Researcher: The target is a SnoaL-like domain-containing protein: MSKTSPEQNKALVLAAFDTLFNKRDYAAAERFWSDKYIQHSAHIEPGRDGLFNLIRSIPDSLRYEHGPILAEGDYVIVHGRFSGHGRPAAWIAADIVRIENGKLAEHWDVLQDEANQAESKSGLPMFGDRFPA

The starting binder is: DDDDFADRFFELLKEFVRNGRDDDESARRFYRFLYGEDEEVTDEDLEEFKSRDLFRSFRELLRQ

Modeller: All structures and binding effects here are computed, not measured.

Researcher: With D7Q, F9M and L54A, would you call the binder stronger or weaker?

Modeller: Weaker, by prediction. Binder Phe9 originally rests against target Ala11, Leu12, Ala15 and Phe32, and binder Leu54 against target Asp18; binder Asp7 has no steady partner. The variant cannot be placed reliably, but losing an aromatic ring and shortening a leucine plausibly weakens packing.

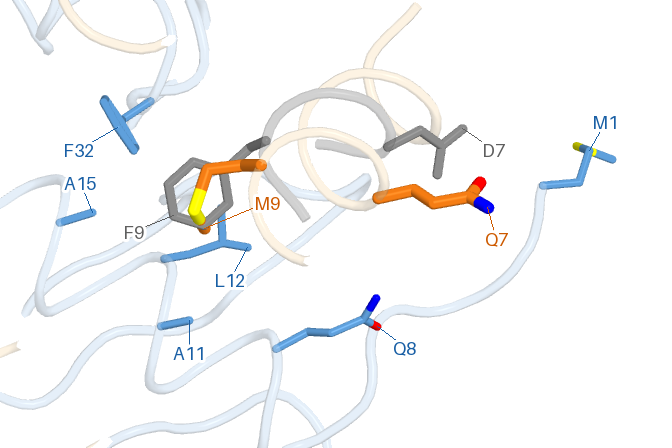
F9M and D7Q, with old side chains gray, new ones orange, and target residues including Gln8, Leu12 and Phe32 blue. Each close-up shows one of several predicted models, with close polar atoms joined by dashes; some don't hold up in repeat predictions, and the text doesn't count them.

Researcher: What's the binding verdict on L13R with L54W?

Modeller: Unfavorable: weaker predicted binding. Binder Leu13 only grazes target Ala11, while binder Leu54 meets target Asp18. No trustworthy arrangement emerges; charge near a nonpolar surface or tryptophan's bulk could be responsible.

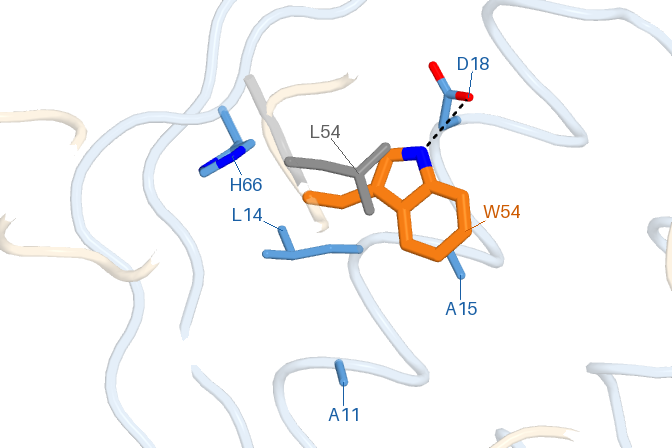
L54W with target Leu14, Ala15, Asp18 and His66.

Researcher: Do F9W and F10L make the binder less effective?

Modeller: Yes, less effective in the model. Binder Phe10 lies against target Gln8 and Leu12, beside the patch under binder Phe9. The new contacts are uncertain, though tryptophan may be too large for that patch.

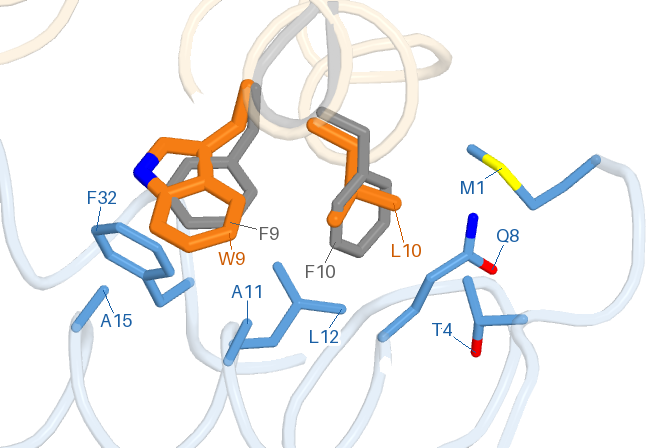
F9W and F10L with target Gln8, Leu12 and Phe32.

Researcher: Do L46V and F58L cost us any binding?

Modeller: No, predicted binding improves, and this becomes the baseline. Binder Leu58 keeps the phenylalanine's contacts with target Ala11 and Leu14, while binder position 46 stays uninvolved. Binder Arg52 gains target Lys23, and binder Leu54 gains target Ala15. The smaller leucine may let the fourth helix settle closer, but neither substitution is isolated.

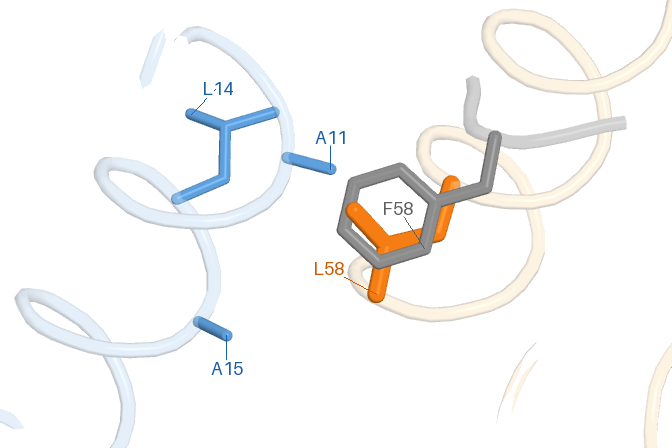
F58L with target Ala11, Leu14 and Ala15.

Researcher: Would the D45I, L61V variant bind less well than that baseline?

Modeller: No, it is predicted to bind better, so both carry forward. Binder Val61 retains target Lys10 and adds Ala11; binder position 45 has no steady contact either way. Binder Glu48 gains a salt bridge to target Lys23, and binder Ser57 and Leu62 reach target His66 and Gln8, respectively. Binder Tyr35 leaves target Lys23, and binder Arg52 loses its bridge to target Asp18, suggesting a broader resettling.

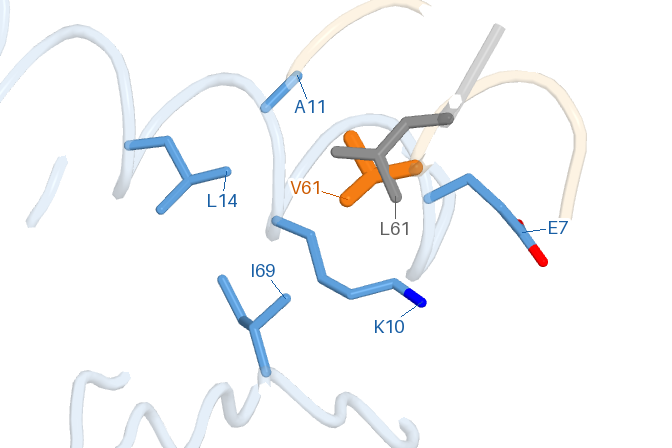
L61V with target Lys10, Ala11 and Leu14.

Researcher: Would Y35Q and L58S give a stronger or weaker binder?

Modeller: Much weaker, as modelled. In the baseline, binder Tyr35 touches target Asp25 and Ala28, and binder Leu58 covers target Ala11 and Leu14. The variant's placement is unresolved; small, polar serine probably replaces leucine poorly, and losing the ring may also matter.

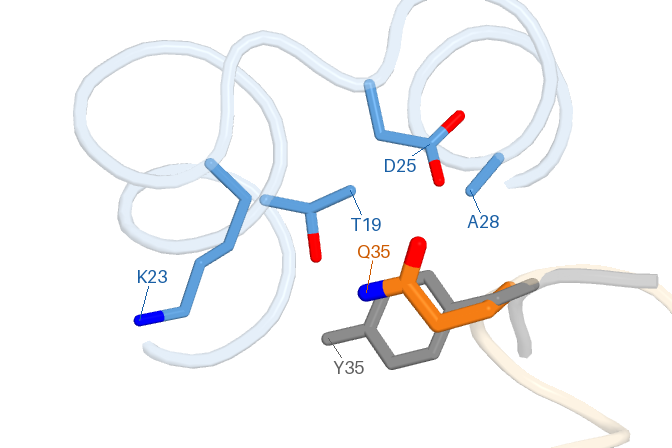
Y35Q with target Lys23, Asp25 and Ala28.

Researcher: What's the verdict on F9L with Q64H?

Modeller: Unfavorable: far weaker predicted binding. Binder Phe9 spans target Leu12, Ala15 and Phe32, whereas the binder's terminal Gln64 merely brushes target Glu7 and Lys10. That makes the missing ring the likelier cause, though there is no dependable structure to check.

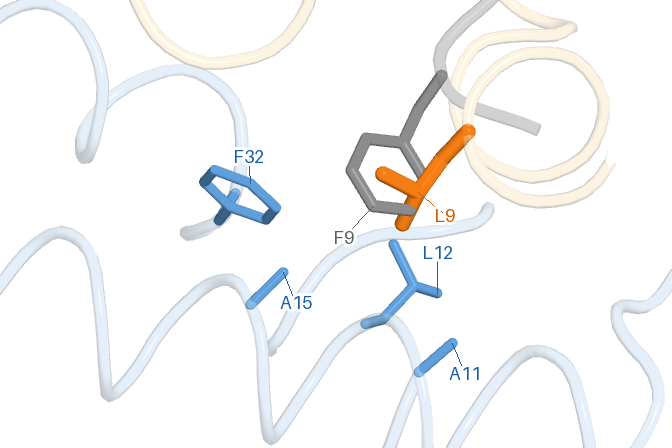
F9L with target Leu12, Ala15 and Phe32.

Researcher: Do F5D, A6Q and L58V render the binder less effective?

Modeller: Yes, far less, by prediction. Binder Phe5 leans on target Arg31 and Phe32, binder Ala6 on target Gly102, and binder Leu58 on target Ala11 and Leu14. The new geometry is uncertain: aspartate may spoil nonpolar packing, glutamine may crowd, and valine may fall short.

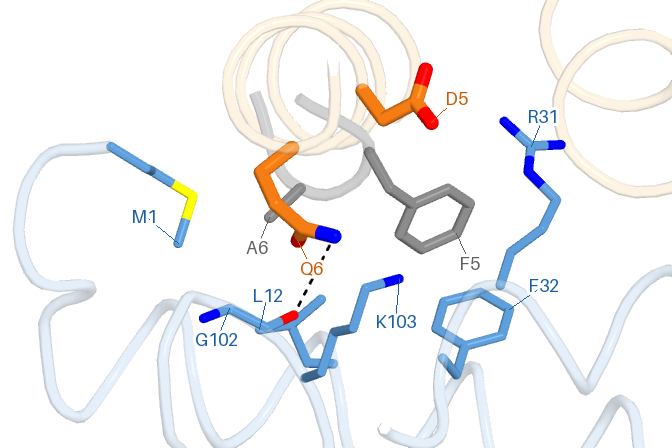
A6Q and F5D with target Arg31, Phe32 and Gly102.

Researcher: Do F10V, L13A and E44D cost us anything?

Modeller: No, computed binding improves, and all three join the baseline. Binder Val10 keeps target Gln8 but gives up Ala11 and Leu12; the other substituted positions make no steady contact. Binder Phe5, Phe9 and Tyr35 gain target Lys103, Ala11 and Lys23, respectively, while binder Glu48, Leu58 and Leu62 lose target Lys23, Leu14 and Gln8. Trimming the first helix may seat its remaining interface rings better.

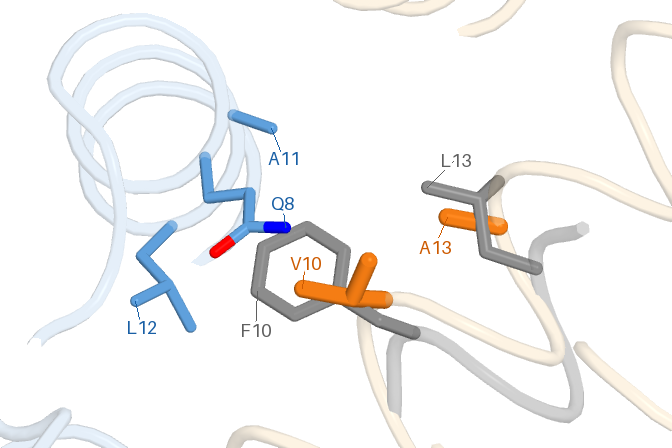
F10V and L13A with target Gln8, Ala11 and Leu12.

Researcher: Would the D2E, F9E variant bind less well?

Modeller: Yes, far less well in the prediction. Binder Asp2 forms a salt bridge with target Lys103, which glutamate could in principle preserve. Replacing binder Phe9, however, points a charge at a hydrophobic patch. That seems the likelier problem, although no reliable complex emerges.

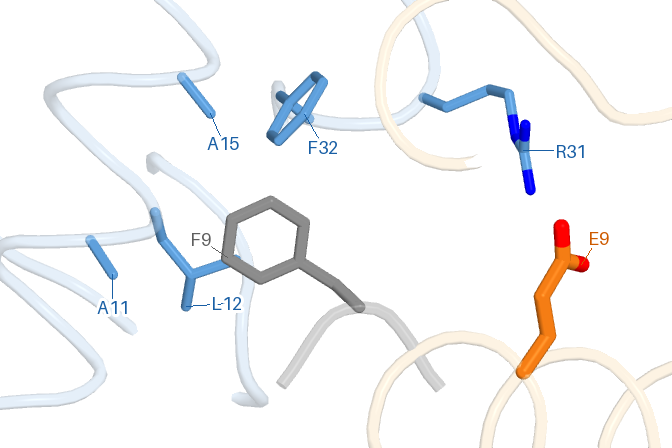
F9E laid onto the baseline's pose, with target Ala11, Leu12, Ala15 and Phe32.

Researcher: With L58G and Q64M, is the result stronger or weaker?

Modeller: Predicted to be much weaker. Binder Gly58 loses the leucine's contact with target Ala11, while the previously unengaged position 64 reaches target Gln8 and Ala11. Binder Asp7, Phe55 and Arg56 gain contacts, but binder Asp2 loses its salt bridge and binder Ser57 its hydrogen bond to target His66. Glycine may both leave a gap and loosen the helix.

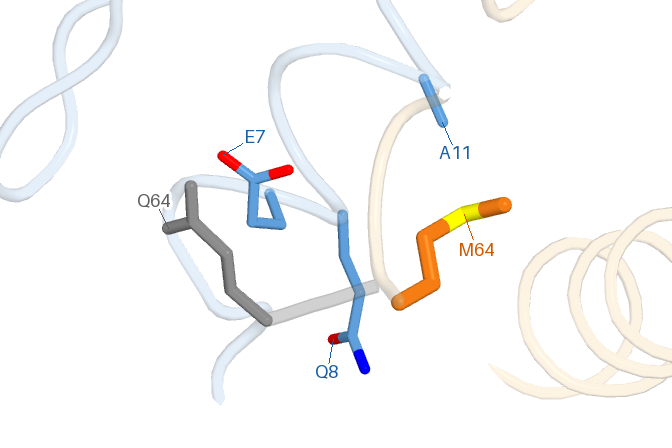
Q64M with target Glu7, Gln8 and Ala11, the old binder laid onto the new pose.

Researcher: What's the verdict on F5Y, V61T and L62A?

Modeller: Unfavorable: much weaker computed binding. Binder Phe5 contacts target Arg31, Phe32 and Lys103; binder Val61 contacts target Lys10, Ala11 and Leu14; binder Leu62 shares that alanine. The variant's position is unclear, but added hydroxyls and a shortened leucine could erode nonpolar packing.

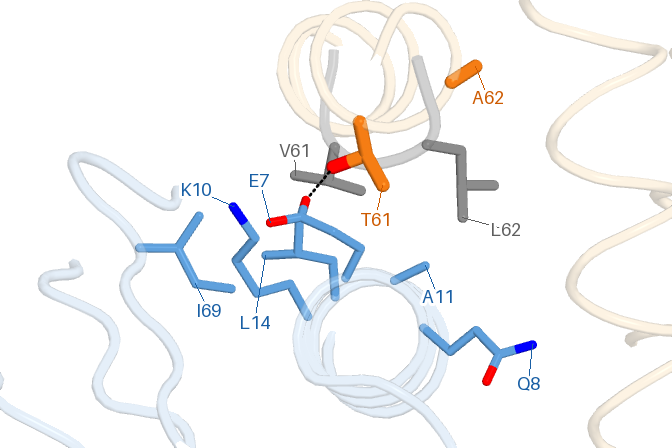
V61T and L62A with target Lys10, Ala11 and Leu14.

Researcher: Do A6I and F9I make it less effective?

Modeller: Yes, far less, as modelled. Binder Ile6 keeps target Gly102 and adds Thr4, Gln8 and Leu12, and binder Asp7 gains a hydrogen bond to target Gln8. But binder Ile9 retains only target Phe32, losing Ala11, Leu12 and Ala15. The additions apparently cannot replace the ring's coverage.

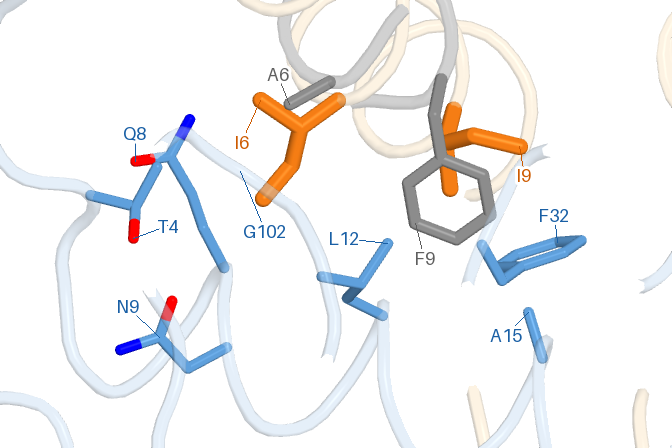
A6I and F9I with target Gln8, Leu12, Phe32 and Gly102.

Researcher: Is there any cost to D22K and K50L?

Modeller: No cost; predicted binding holds, and the baseline stays. These positions, in a binder loop and its third helix, have no steady target contact before or after, which probably explains the tolerance.

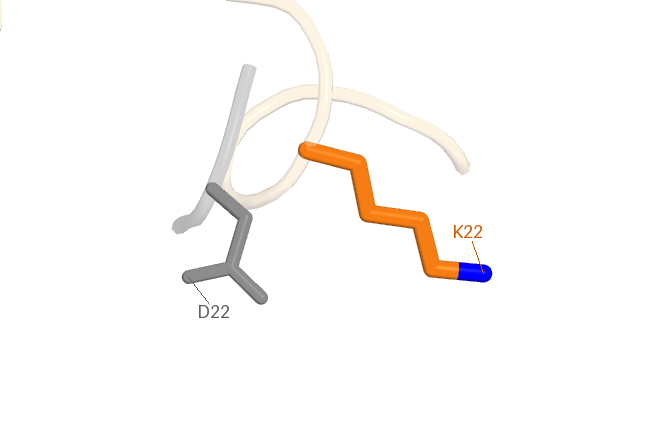
D22K, with no target residue close enough to draw.

Researcher: Would the R8E, E11A, V61A variant bind less well?

Modeller: No, about as well by prediction, so the baseline is unchanged. Binder Ala61 keeps target Lys10 and Ala11 but loses Leu14, suggesting a small nonpolar group suffices. Binder positions 8 and 11 stay unengaged, and binder Arg52 no longer sits near the like charge of target Lys23.

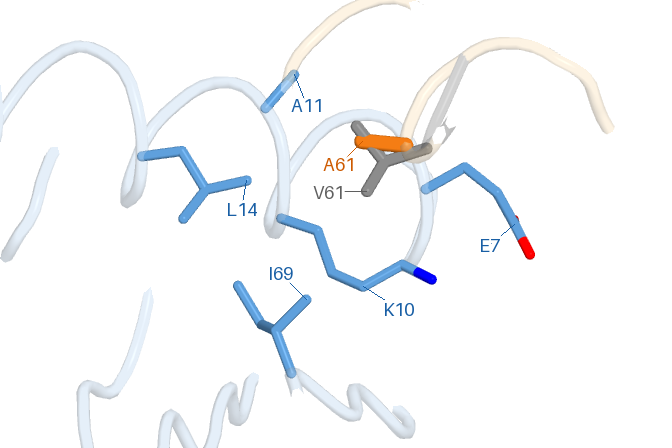
V61A with target Lys10, Ala11 and Leu14.

Researcher: Would you call F5Y, L34M and L54M together stronger or weaker?

Modeller: Much weaker in the model. Binder Tyr5 keeps target Arg31 and Phe32 but loses Lys103. Binder Met34 only skims target Phe32, where leucine rested. Binder Met54 loses target Leu14 despite adding a backbone hydrogen bond to target Asp18, and binder Phe9 loses target Ala11. Looser packing may outweigh gains elsewhere, including a salt bridge from binder Asp2 to target Arg31.

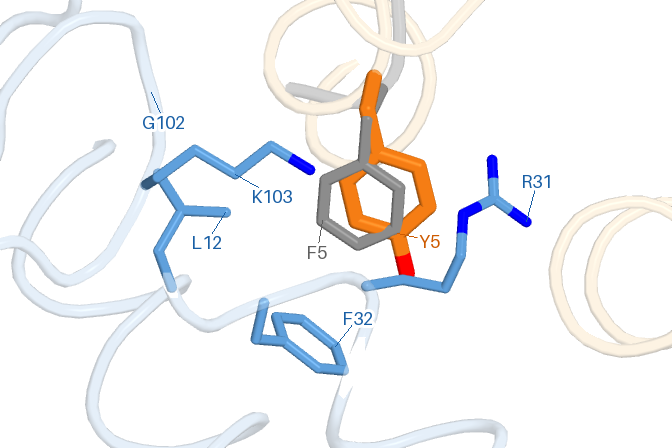
F5Y with target Arg31, Phe32 and Lys103.

Researcher: What's the verdict on D2Q, F5Y and F33Q?

Modeller: Unfavorable: far weaker predicted binding. Neutral binder Gln2 touches target Lys103 without the salt bridge, and binder Tyr5 again loses that lysine. Binder Phe33 offered target Arg31 packing and a backbone hydrogen bond; glutamine hardly reaches it. Any of these losses could contribute.

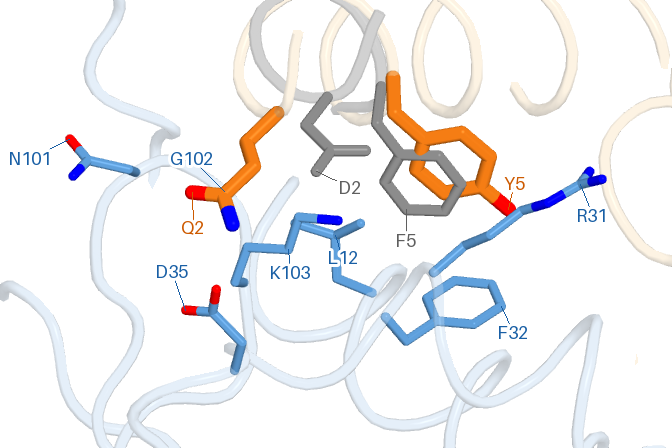
F5Y and D2Q with target Arg31, Phe32 and Lys103.

Researcher: Which design comes out best?

Modeller: The one carrying F10V, L13A, E44D, D45I, L46V, F58L and L61V. Its interface is confidently modelled, and its predicted binding is far better than the start's: DDDDFADRFVELAKEFVRNGRDDDESARRFYRFLYGEDEEVTDDIVEEFKSRDLFRSLREVLRQ

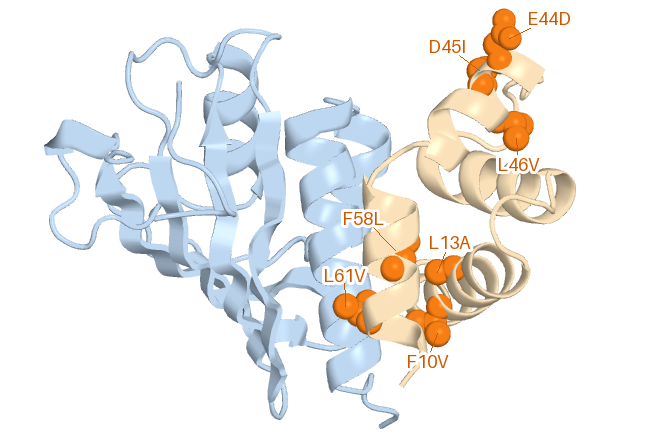
The final complex, with the target pale blue, the binder pale orange and substituted side chains as orange spheres.

Researcher: What does this target want from a binder?

Modeller: The predictions favor phenylalanine at binder position 9, over target Ala11, Leu12, Ala15 and Phe32, and at position 5, joining binder Phe33 and Leu34 around target Arg31 and Phe32. They favor aliphatic side chains at binder positions 54, 58, 61 and 62, along the target helix bearing Ala11 and Leu14, and small ones at binder positions 6, 10 and 13. Binder Asp2, Arg52 and Ser57 supply polar links to target Lys103, Asp18 and His66, respectively.

They argue against replacing binder Phe5 or Phe9, even with another aromatic, shrinking Leu58 further, or putting polar groups at the packing positions. Since substitutions always come in groups, each single-position preference remains an inference.